# Editing a nanobody against ribosomal protein mL53

The target is large ribosomal subunit protein mL53 from Wallemia, or possibly one domain of it.

Target sequence: MSIFSYVTNLKLLFNPFHSSSKLCRNVLSLVPPSASTQVNVNITKRDVNSQMVLEYKNGQKLDLEVTDNLDYHSLMRQISKTPNELKLKESI

Starting nanobody, numbered sequentially along the chain: QLQLVESGGGLVQAGGSMRLSCAASGTTRYSLVGWHRQAPGKQRELVAKIFLDATRYDDSVKGRFTISRDNTKNTVYLQMNSLKVEDTAVYYCAANVPGYDEEEYWGQGTQVTVSS

Folding the sequences together gives this model.
Amino acid sequence: MSIFSYVTNLKLLFNPFHSSSKLCRNVLSLVPPSASTQVNVNITKRDVNSQMVLEYKNGQKLDLEVTDNLDYHSLMRQISKTPNELKLKESI
Amino acid sequence: QLQLVESGGGLVQAGGSMRLSCAASGTTRYSLVGWHRQAPGKQRELVAKIFLDATRYDDSVKGRFTISRDNTKNTVYLQMNSLKVEDTAVYYCAANVPGYDEEEYWGQGTQVTVSS
């Protein structure tokens, strides 16, 4: 069961040609077609850092600025925290 | 493994038009796809990029070249109008496929020759 089973909304704002978009493009590609997650992608032409917002089934919200200094493992750790907690509660 | 095959190159007179095709062996839905070119004795340079419906062009081709895609055929196109002798180059298609380590795939290239 992917972490997106626990995500109700994924909102992305990025310039696909800006270096900070790589992580946003990766996360977008990870959402399974079968997921019920509402996905909103907003493309900008401005040379700005990317923004990523996740809303989770428990009502928690994560709002991230994605910069060139943020690495994949750190991002995945952050976005997976709430899903991992919810998944643990289901197994008890 | 993604394979990219360019086609459509050839000889054309200055002022003419030509359409290049980049056929992919699999989906490029969330890939960053671009056209590059290398003229004799010069470094390879970016011509145009596309991601979903967003496009970007090098200033030297803006207004003359159009990048587009057909997702049902996994094909990316470069429509080249108002061609100049300076556009003479080998044109390459490249795709950056998303993943843990983003992978870059290149085609073999197609020659475009613009005669005056």
């Amino acid at each position: 069961m992917s972490i997106f089973s626990y995500v109700t909304n994924l909102k992305l704002l990025f310039n696909p040609f800006h270096s900070s978009s790589k992580l946003c493009r990766n996360v977008l590609s990870l959402v399974p077609p079968s997921a019920s997650t509402q996905v909103n992608v907003n493309i900008t032409k401005r040379d700005v850092n990317s923004q990523m917002v996740l809303e989770y089934k428990n009502g928690q919200k994560l709002d991230l600025e994605v910069t060139d200094n943020l690495d994949y493992h750190s991002l995945m750790r952050q976005i997976s925290k709430t899903p991992n907690e919810l998944k643990l509660k289901e197994s008890i | 493994q993604l394979q990219l095959v360019e086609s459509g190159g050839g000889l054309v007179q200055a002022g003419g038009s030509m359409r290049l095709s980049c056929a992919a062996s699999g989906t490029t839905r969330y890939s960053l796809v671009g056209w590059h070119r290398q003229a004799p004795g010069k470094q390879r340079e970016l011509v145009a990029k596309i991601f979903l419906d967003a496009t970007r062009y090098d200033d030297s081709v803006k207004g003359r070249f159009t990048i587009s895609r057909d997702n049902t055929k996994n094909t990316v196109y470069l429509q080249m109008n108002s061609l100049k002798v300076e556009d003479t180059a080998v044109y390459y298609c490249a795709a950056n496929v998303p993943g843990y380590d983003e992978e870059e795939y290149w085609g073999q290239g197609t020659q475009v020759t613009v005669s005056s």

Every structure and outcome here reflects how a prediction model sees the interface, and none comes from a laboratory measurement.

1. The first round changes the binder's serine 31 to asparagine in CDR1 and asparagine 96 to leucine in CDR3. The design ranks higher than the start and becomes the baseline. Position 31 makes no stable contact before or after, Leu96 only grazes target Arg25, and binder Pro98 loses target Asn26. These contacts do not explain the gain.

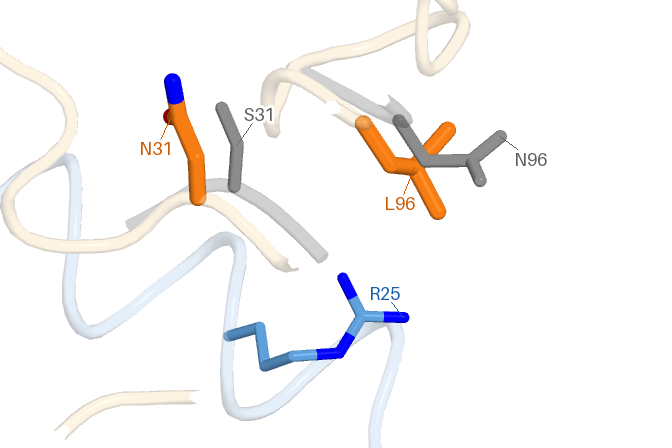
Asparagine 96 to leucine and serine 31 to asparagine, with old side chains gray, new ones orange and target Arg25 blue. Only one of the repeated predictions is pictured each time, with dashes for its possible hydrogen bonds; the text goes by what most predictions agree on, which may be fewer bonds.

2. Changing tyrosine 100 to proline in CDR3 is predicted to strengthen binding, and the edit is kept. Tyrosine lies against target Tyr72 and His73 and hydrogen bonds to the histidine, while proline retains Tyr72 but leaves His73. Proline restricts the backbone, so a better-held loop may outweigh the lost bond.

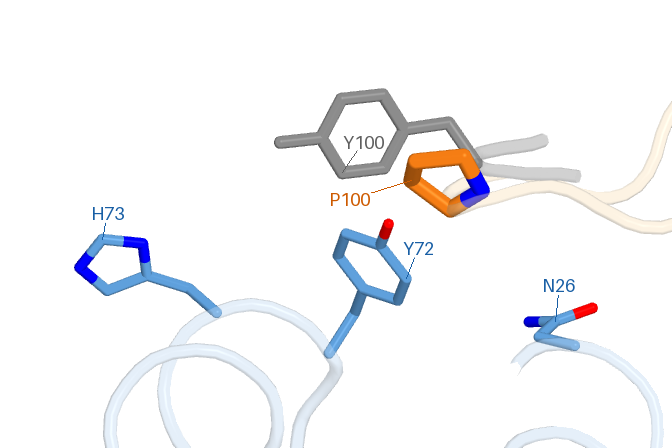
Tyrosine 100 to proline beside target Asn26, Tyr72 and His73.

3. With tyrosine 30 to histidine in CDR1 and glutamate 102 to aspartate in CDR3, the design ranks lower, and the baseline stands. His30 preserves the packing against target Leu28 and Ser29. Asp102 still meets target Lys22 but loses the salt bridge to Arg25, plausibly because it is one carbon shorter. Either edit could be responsible.

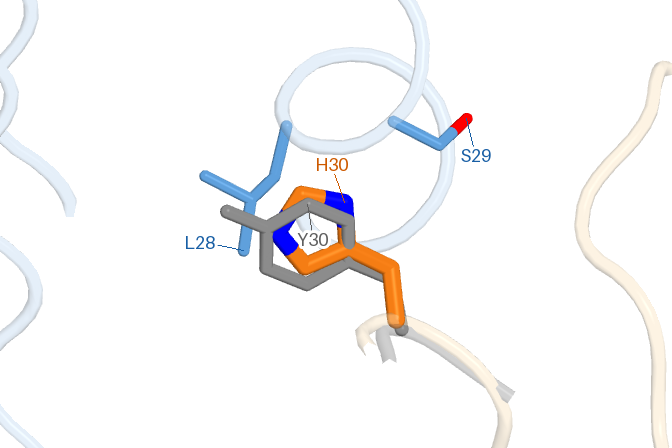
Tyrosine 30 to histidine beside target Leu28 and Ser29.

4. Two CDR1 edits, leucine 32 to isoleucine and valine 33 to methionine, together outperform the baseline in silico and are carried forward. Ile32 keeps leucine's contact with target Phe17 and adds Arg25, while position 33 has no lasting contact in either form. Branching nearer the backbone may fit this spot better, although Met33 could contribute indirectly.

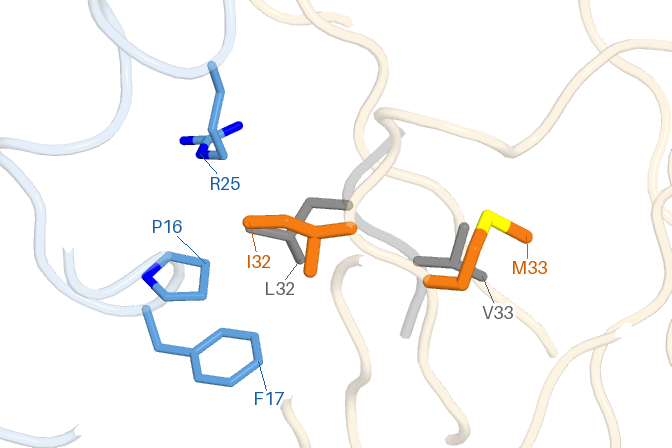
Leucine 32 to isoleucine and valine 33 to methionine, with target Pro16, Phe17 and Arg25.

5. Isoleucine 32 to phenylalanine, combined with proline 100 to tyrosine, ranks lower and is dropped. Phe32 adds target Pro16, and Tyr100 recovers target His73 but lacks the backbone hydrogen bond to target Lys22 that Pro100 makes in the baseline. Binder Phe51 also loses target Phe17. Undoing round 2 probably costs something, and the larger ring at 32 may displace its neighbours.

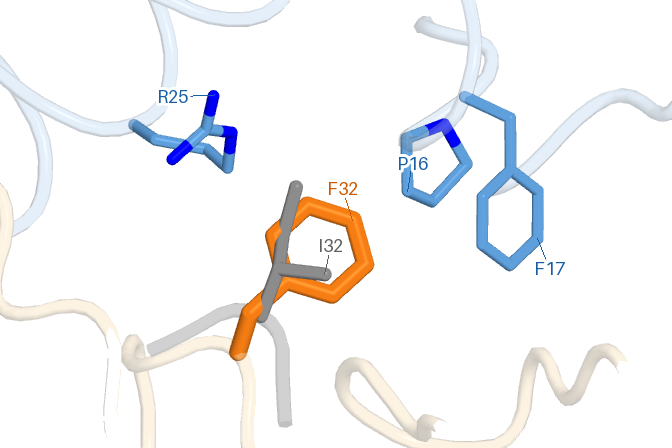
Isoleucine 32 to phenylalanine among target Pro16, Phe17 and Arg25.

6. This round changes alanine 54 to leucine in CDR2 and glycine 99 to valine in CDR3. The pair is predicted to weaken binding. Leu54 extends alanine's contacts with target Phe17 and Ile43 to Pro16 and Lys45. Val99 rests against target Asn26 and Leu30 but gives up glycine's backbone hydrogen bond to Asn26. Binder Pro98 gains such a bond while Pro100 loses its own, suggesting a loop rearrangement that the extra packing does not repay.

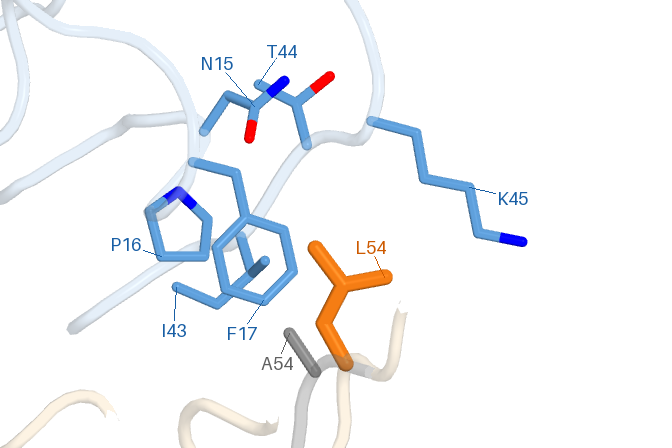
Alanine 54 to leucine near target Pro16, Phe17, Ile43 and Lys45.

7. Isoleucine 32 to proline, together with arginine 56 to glutamate in CDR2, ranks far lower. Pro32 keeps target Arg25 but loses Phe17, which position 56 continues to touch. Proline may distort the CDR1 backbone, and an acid may suit the aromatic ring less than arginine does, but the two effects cannot be separated.

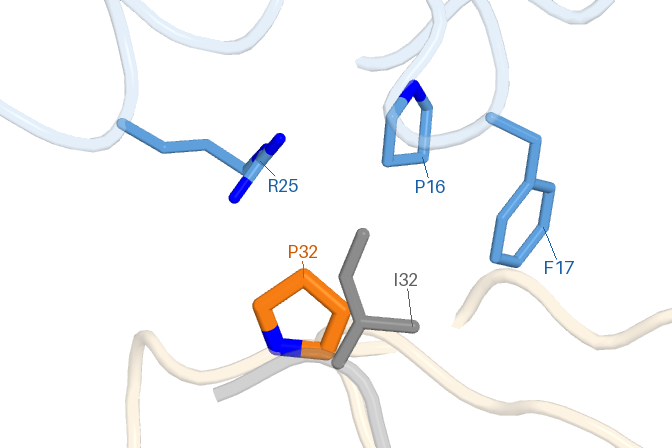
Isoleucine 32 to proline with target Pro16, Phe17 and Arg25.

8. The design carrying phenylalanine 51 to tyrosine in CDR2 and proline 98 to tyrosine in CDR3 underperforms heavily in silico. Tyr51 meets the same target residues as before: Phe14, Pro16, Phe17 and Arg25. Tyr98 trades target Ser29 for Lys22, Arg25 and Asn26, hydrogen bonding to Arg25. Burying a hydroxyl at 51 or losing rigidity at 98 could account for the fall, which the contacts alone do not explain.

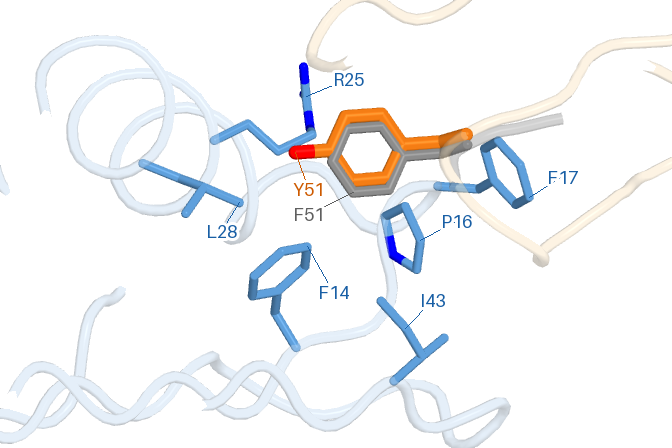
Phenylalanine 51 to tyrosine among target Phe14, Pro16, Phe17 and Arg25.

9. Phenylalanine 51 to glycine and aspartate 53 to phenylalanine, both in CDR2, are predicted to weaken binding greatly. The variant cannot be placed reliably on the target, so its contacts are unknown. In the baseline, binder Asp53 has no regular partner while Phe51 is central, making the missing ring the likelier cause.

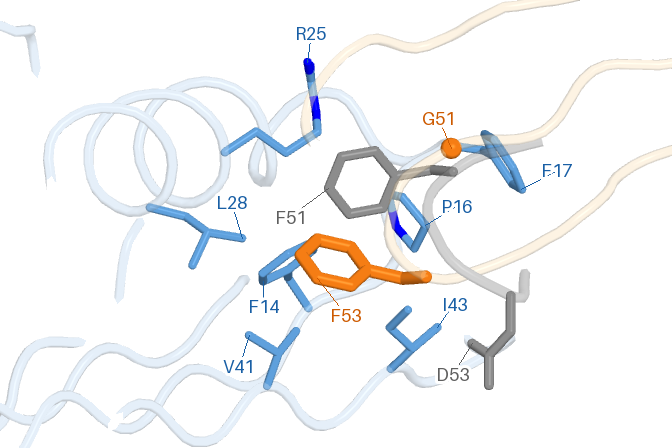
Phenylalanine 51 to glycine and aspartate 53 to phenylalanine, overlaid on the baseline pose near target Phe14, Phe17 and Ile43.

10. On its own, lysine 49 to isoleucine in CDR2 ranks lower. Both side chains touch target Phe17, so no lost contact explains the result. Lysine's long, flexible chain and positive charge may suit the surroundings of that ring better than a pure hydrocarbon.

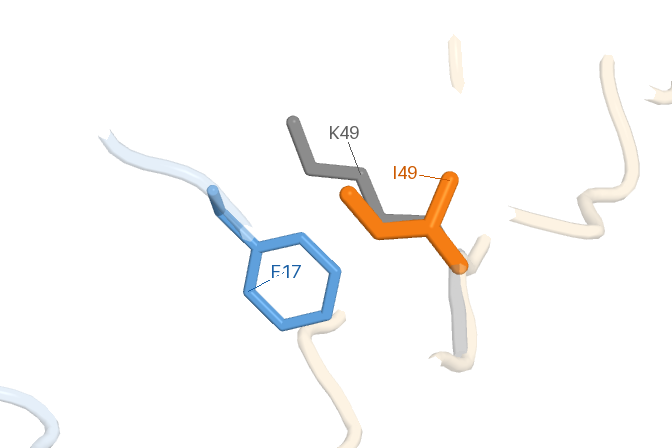
Lysine 49 to isoleucine beside target Phe17.

11. The single edit of isoleucine 32 to tyrosine ranks far below the baseline. Tyr32 holds target Phe17 but loses Arg25. Despite some new packing elsewhere, binder Phe51 leaves target Phe17, binder Tyr30 leaves target Ser29, and the backbone bond to target Lys22 disappears. As in round 5, an aromatic ring seems too bulky here.

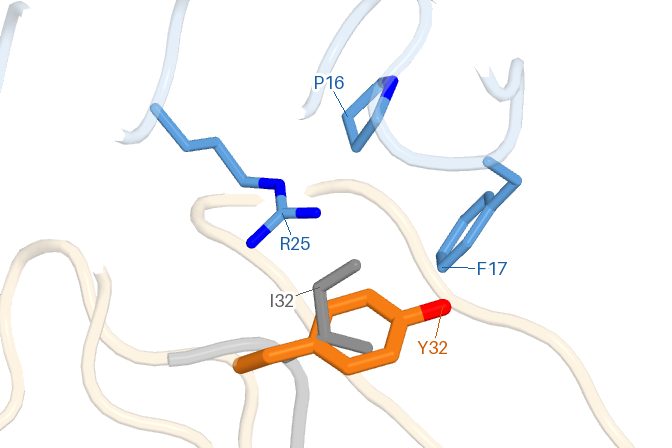
Isoleucine 32 to tyrosine with target Pro16, Phe17 and Arg25.

12. Changing arginine 56 to isoleucine and glutamate 102 to tyrosine is predicted to weaken binding sharply. Ile56 still meets target Phe17 and Tyr102 still meets target Lys22, but the salt bridge to Arg25 is gone. Binder Ile32 also loses Phe17, and binder Pro100 its backbone bond. Removing either charge could contribute.

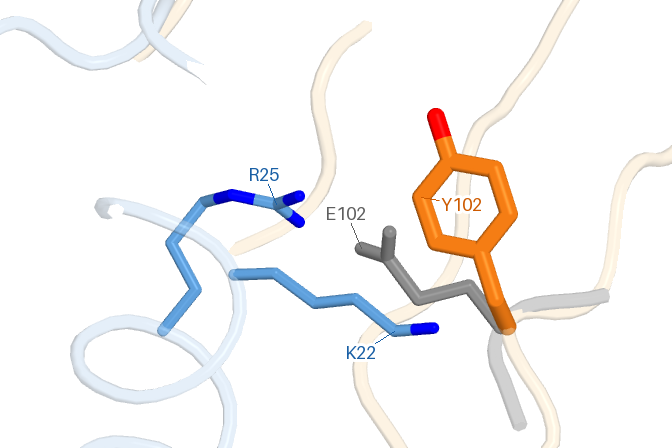
Glutamate 102 to tyrosine beside target Lys22 and Arg25.

13. Leucine 52 to phenylalanine and threonine 55 to isoleucine, both in CDR2, rank about level with the baseline and are not adopted. Position 52 shifts from target Ile43 to Leu28 and Val41, while position 55 only skims target Phe17 either way. One hydrophobic contact appears to substitute for another.

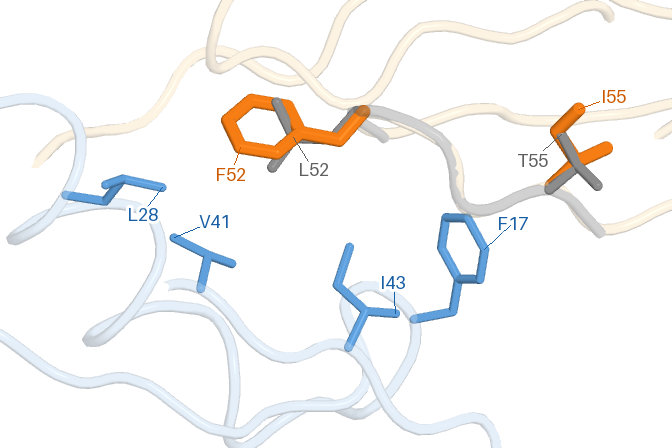
Leucine 52 to phenylalanine and threonine 55 to isoleucine, with target Phe17, Leu28, Val41 and Ile43.

14. Glutamate 102 to serine underperforms in silico. The short, neutral serine hardly reaches target Lys22 and cannot form the salt bridge with Arg25. Because the edit stands alone, it supports the inference that losing this bridge also matters in rounds 3 and 12.

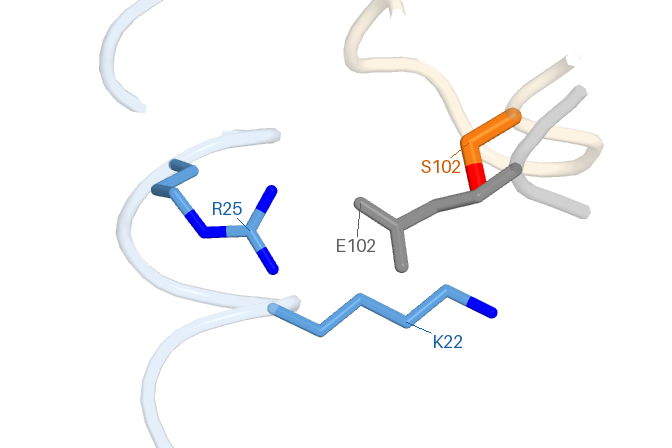
Glutamate 102 to serine beside target Lys22 and Arg25.

15. With isoleucine 50 to valine and phenylalanine 51 to valine, the design ranks much lower. Position 50 loses only a glancing contact with target Phe17. Val51 retains target Pro16 and Phe17 but no longer reaches Phe14 or Arg25, and binder Ile32 slips off Phe17. Valine is probably too small to replace the ring, though the edit at 50 may share the cost.

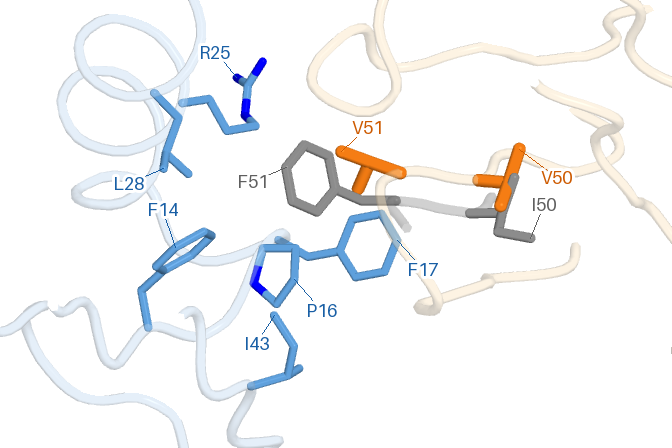
Phenylalanine 51 to valine and isoleucine 50 to valine, with target Phe14, Pro16, Phe17 and Arg25.

16. Arginine 56 to phenylalanine and proline 98 to asparagine underperform by a wide margin in silico. Phe56 stays against target Phe17. Asn98 keeps target Ser29, adds Arg25 and Asn26, and hydrogen bonds to Arg25. The richer contacts do not explain the result, which may reflect the lost charge or a looser CDR3.

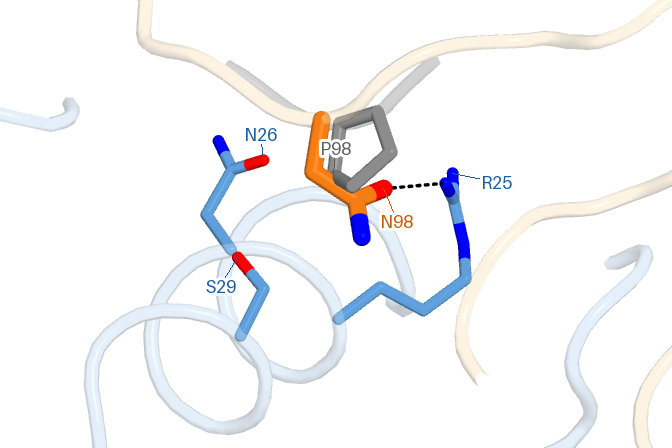
Proline 98 to asparagine near target Arg25, Asn26 and Ser29.

17. Changing arginine 29 to leucine in CDR1 leaves the ranking essentially unchanged, and the baseline keeps arginine. Neither residue engages the target consistently, which probably explains why so different a side chain is tolerated.

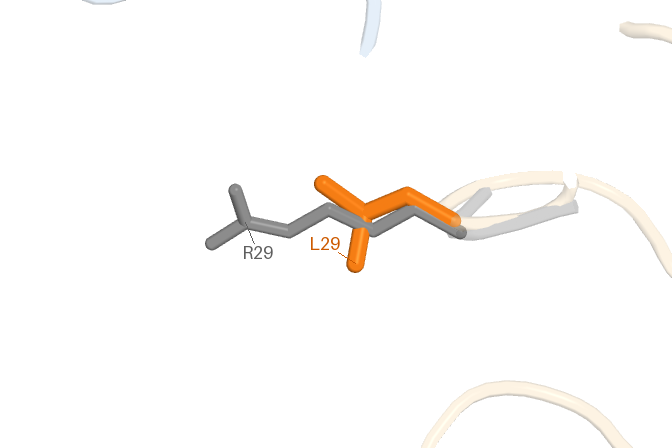
Arginine 29 to leucine, with no target residue near enough to draw.

18. Proline 98 to methionine and proline 100 to valine are predicted to weaken binding substantially. Position 98 moves from target Ser29 to Arg25 and Asn26. Val100 loses both the packing against target Tyr72 and the backbone bond to Lys22, and binder Gly99 loses its bond to Asn26. The prolines plausibly hold the loop in shape for these bonds.

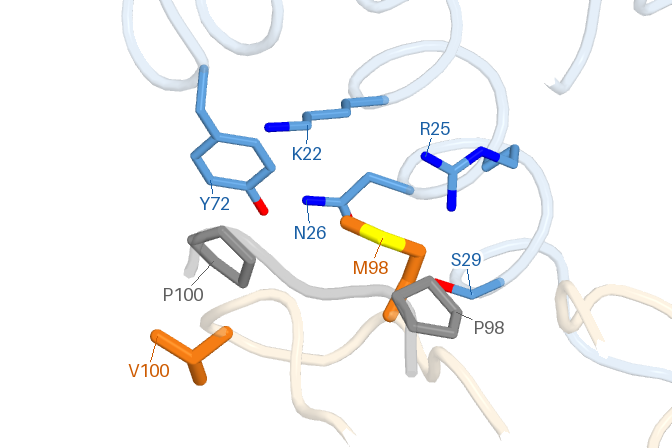
Proline 98 to methionine and proline 100 to valine, with target Lys22, Arg25, Asn26, Ser29 and Tyr72.

19. Lysine 49 to tryptophan ranks lower than the baseline. Like lysine, Trp49 touches target Phe17, but binder Ile32, Phe51 and Ala54 all lose that ring. The large indole appears to crowd out its neighbours and, like isoleucine in round 10, lacks lysine's charge and flexibility.

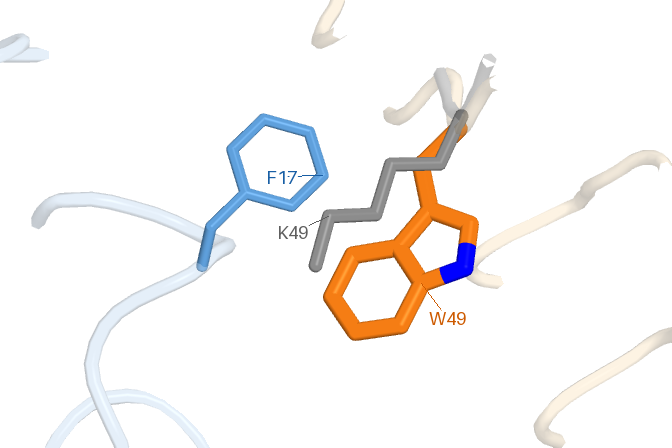
Lysine 49 to tryptophan beside target Phe17.

The best design is the baseline from round 4, which ranks far higher than the start and has a confidently predicted interface. It carries serine 31 to asparagine, leucine 32 to isoleucine, valine 33 to methionine, asparagine 96 to leucine and tyrosine 100 to proline.

Final sequence: QLQLVESGGGLVQAGGSMRLSCAASGTTRYNIMGWHRQAPGKQRELVAKIFLDATRYDDSVKGRFTISRDNTKNTVYLQMNSLKVEDTAVYYCAALVPGPDEEEYWGQGTQVTVSS

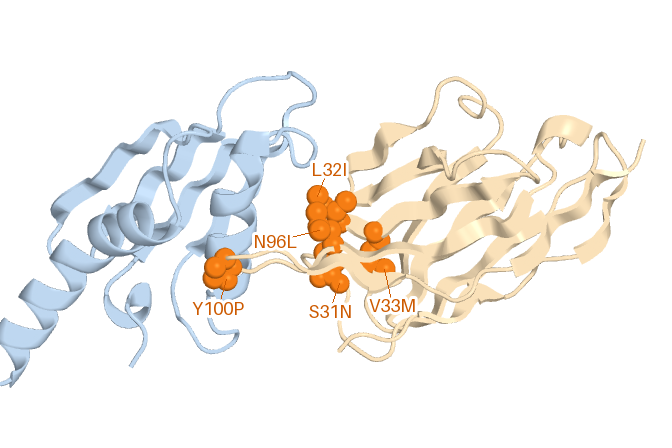
The final complex, with the target pale blue, the binder pale orange and side chains that differ from the start as orange spheres.

The predictions favor a binder that surrounds target Phe17 with Ile32, Lys49, Phe51, Ala54 and Arg56. Position 32 does best with a medium-sized aliphatic side chain, and 49 with lysine. Phenylalanine at 51, which also spans target Phe14, Pro16 and Arg25, a small residue at 54 and arginine at 56 appear preferred, although that evidence comes from paired edits. Alongside them, binder Tyr30 covers target Leu28 and Ser29, and binder Leu52 meets target Ile43.

Along the target helix bearing Lys22, Arg25 and Asn26, the predictions favor a CDR3 with Pro98, Gly99 and Pro100, whose backbone supplies hydrogen bonds, and a glutamate at 102 long enough to pair with Arg25. They disfavor aromatic bulk at binder positions 32 and 49, shrinking 51, replacing the loop's prolines or glycine, and shortening or neutralizing 102. Added contacts alone are a poor guide, since several designs that gain them rank lower.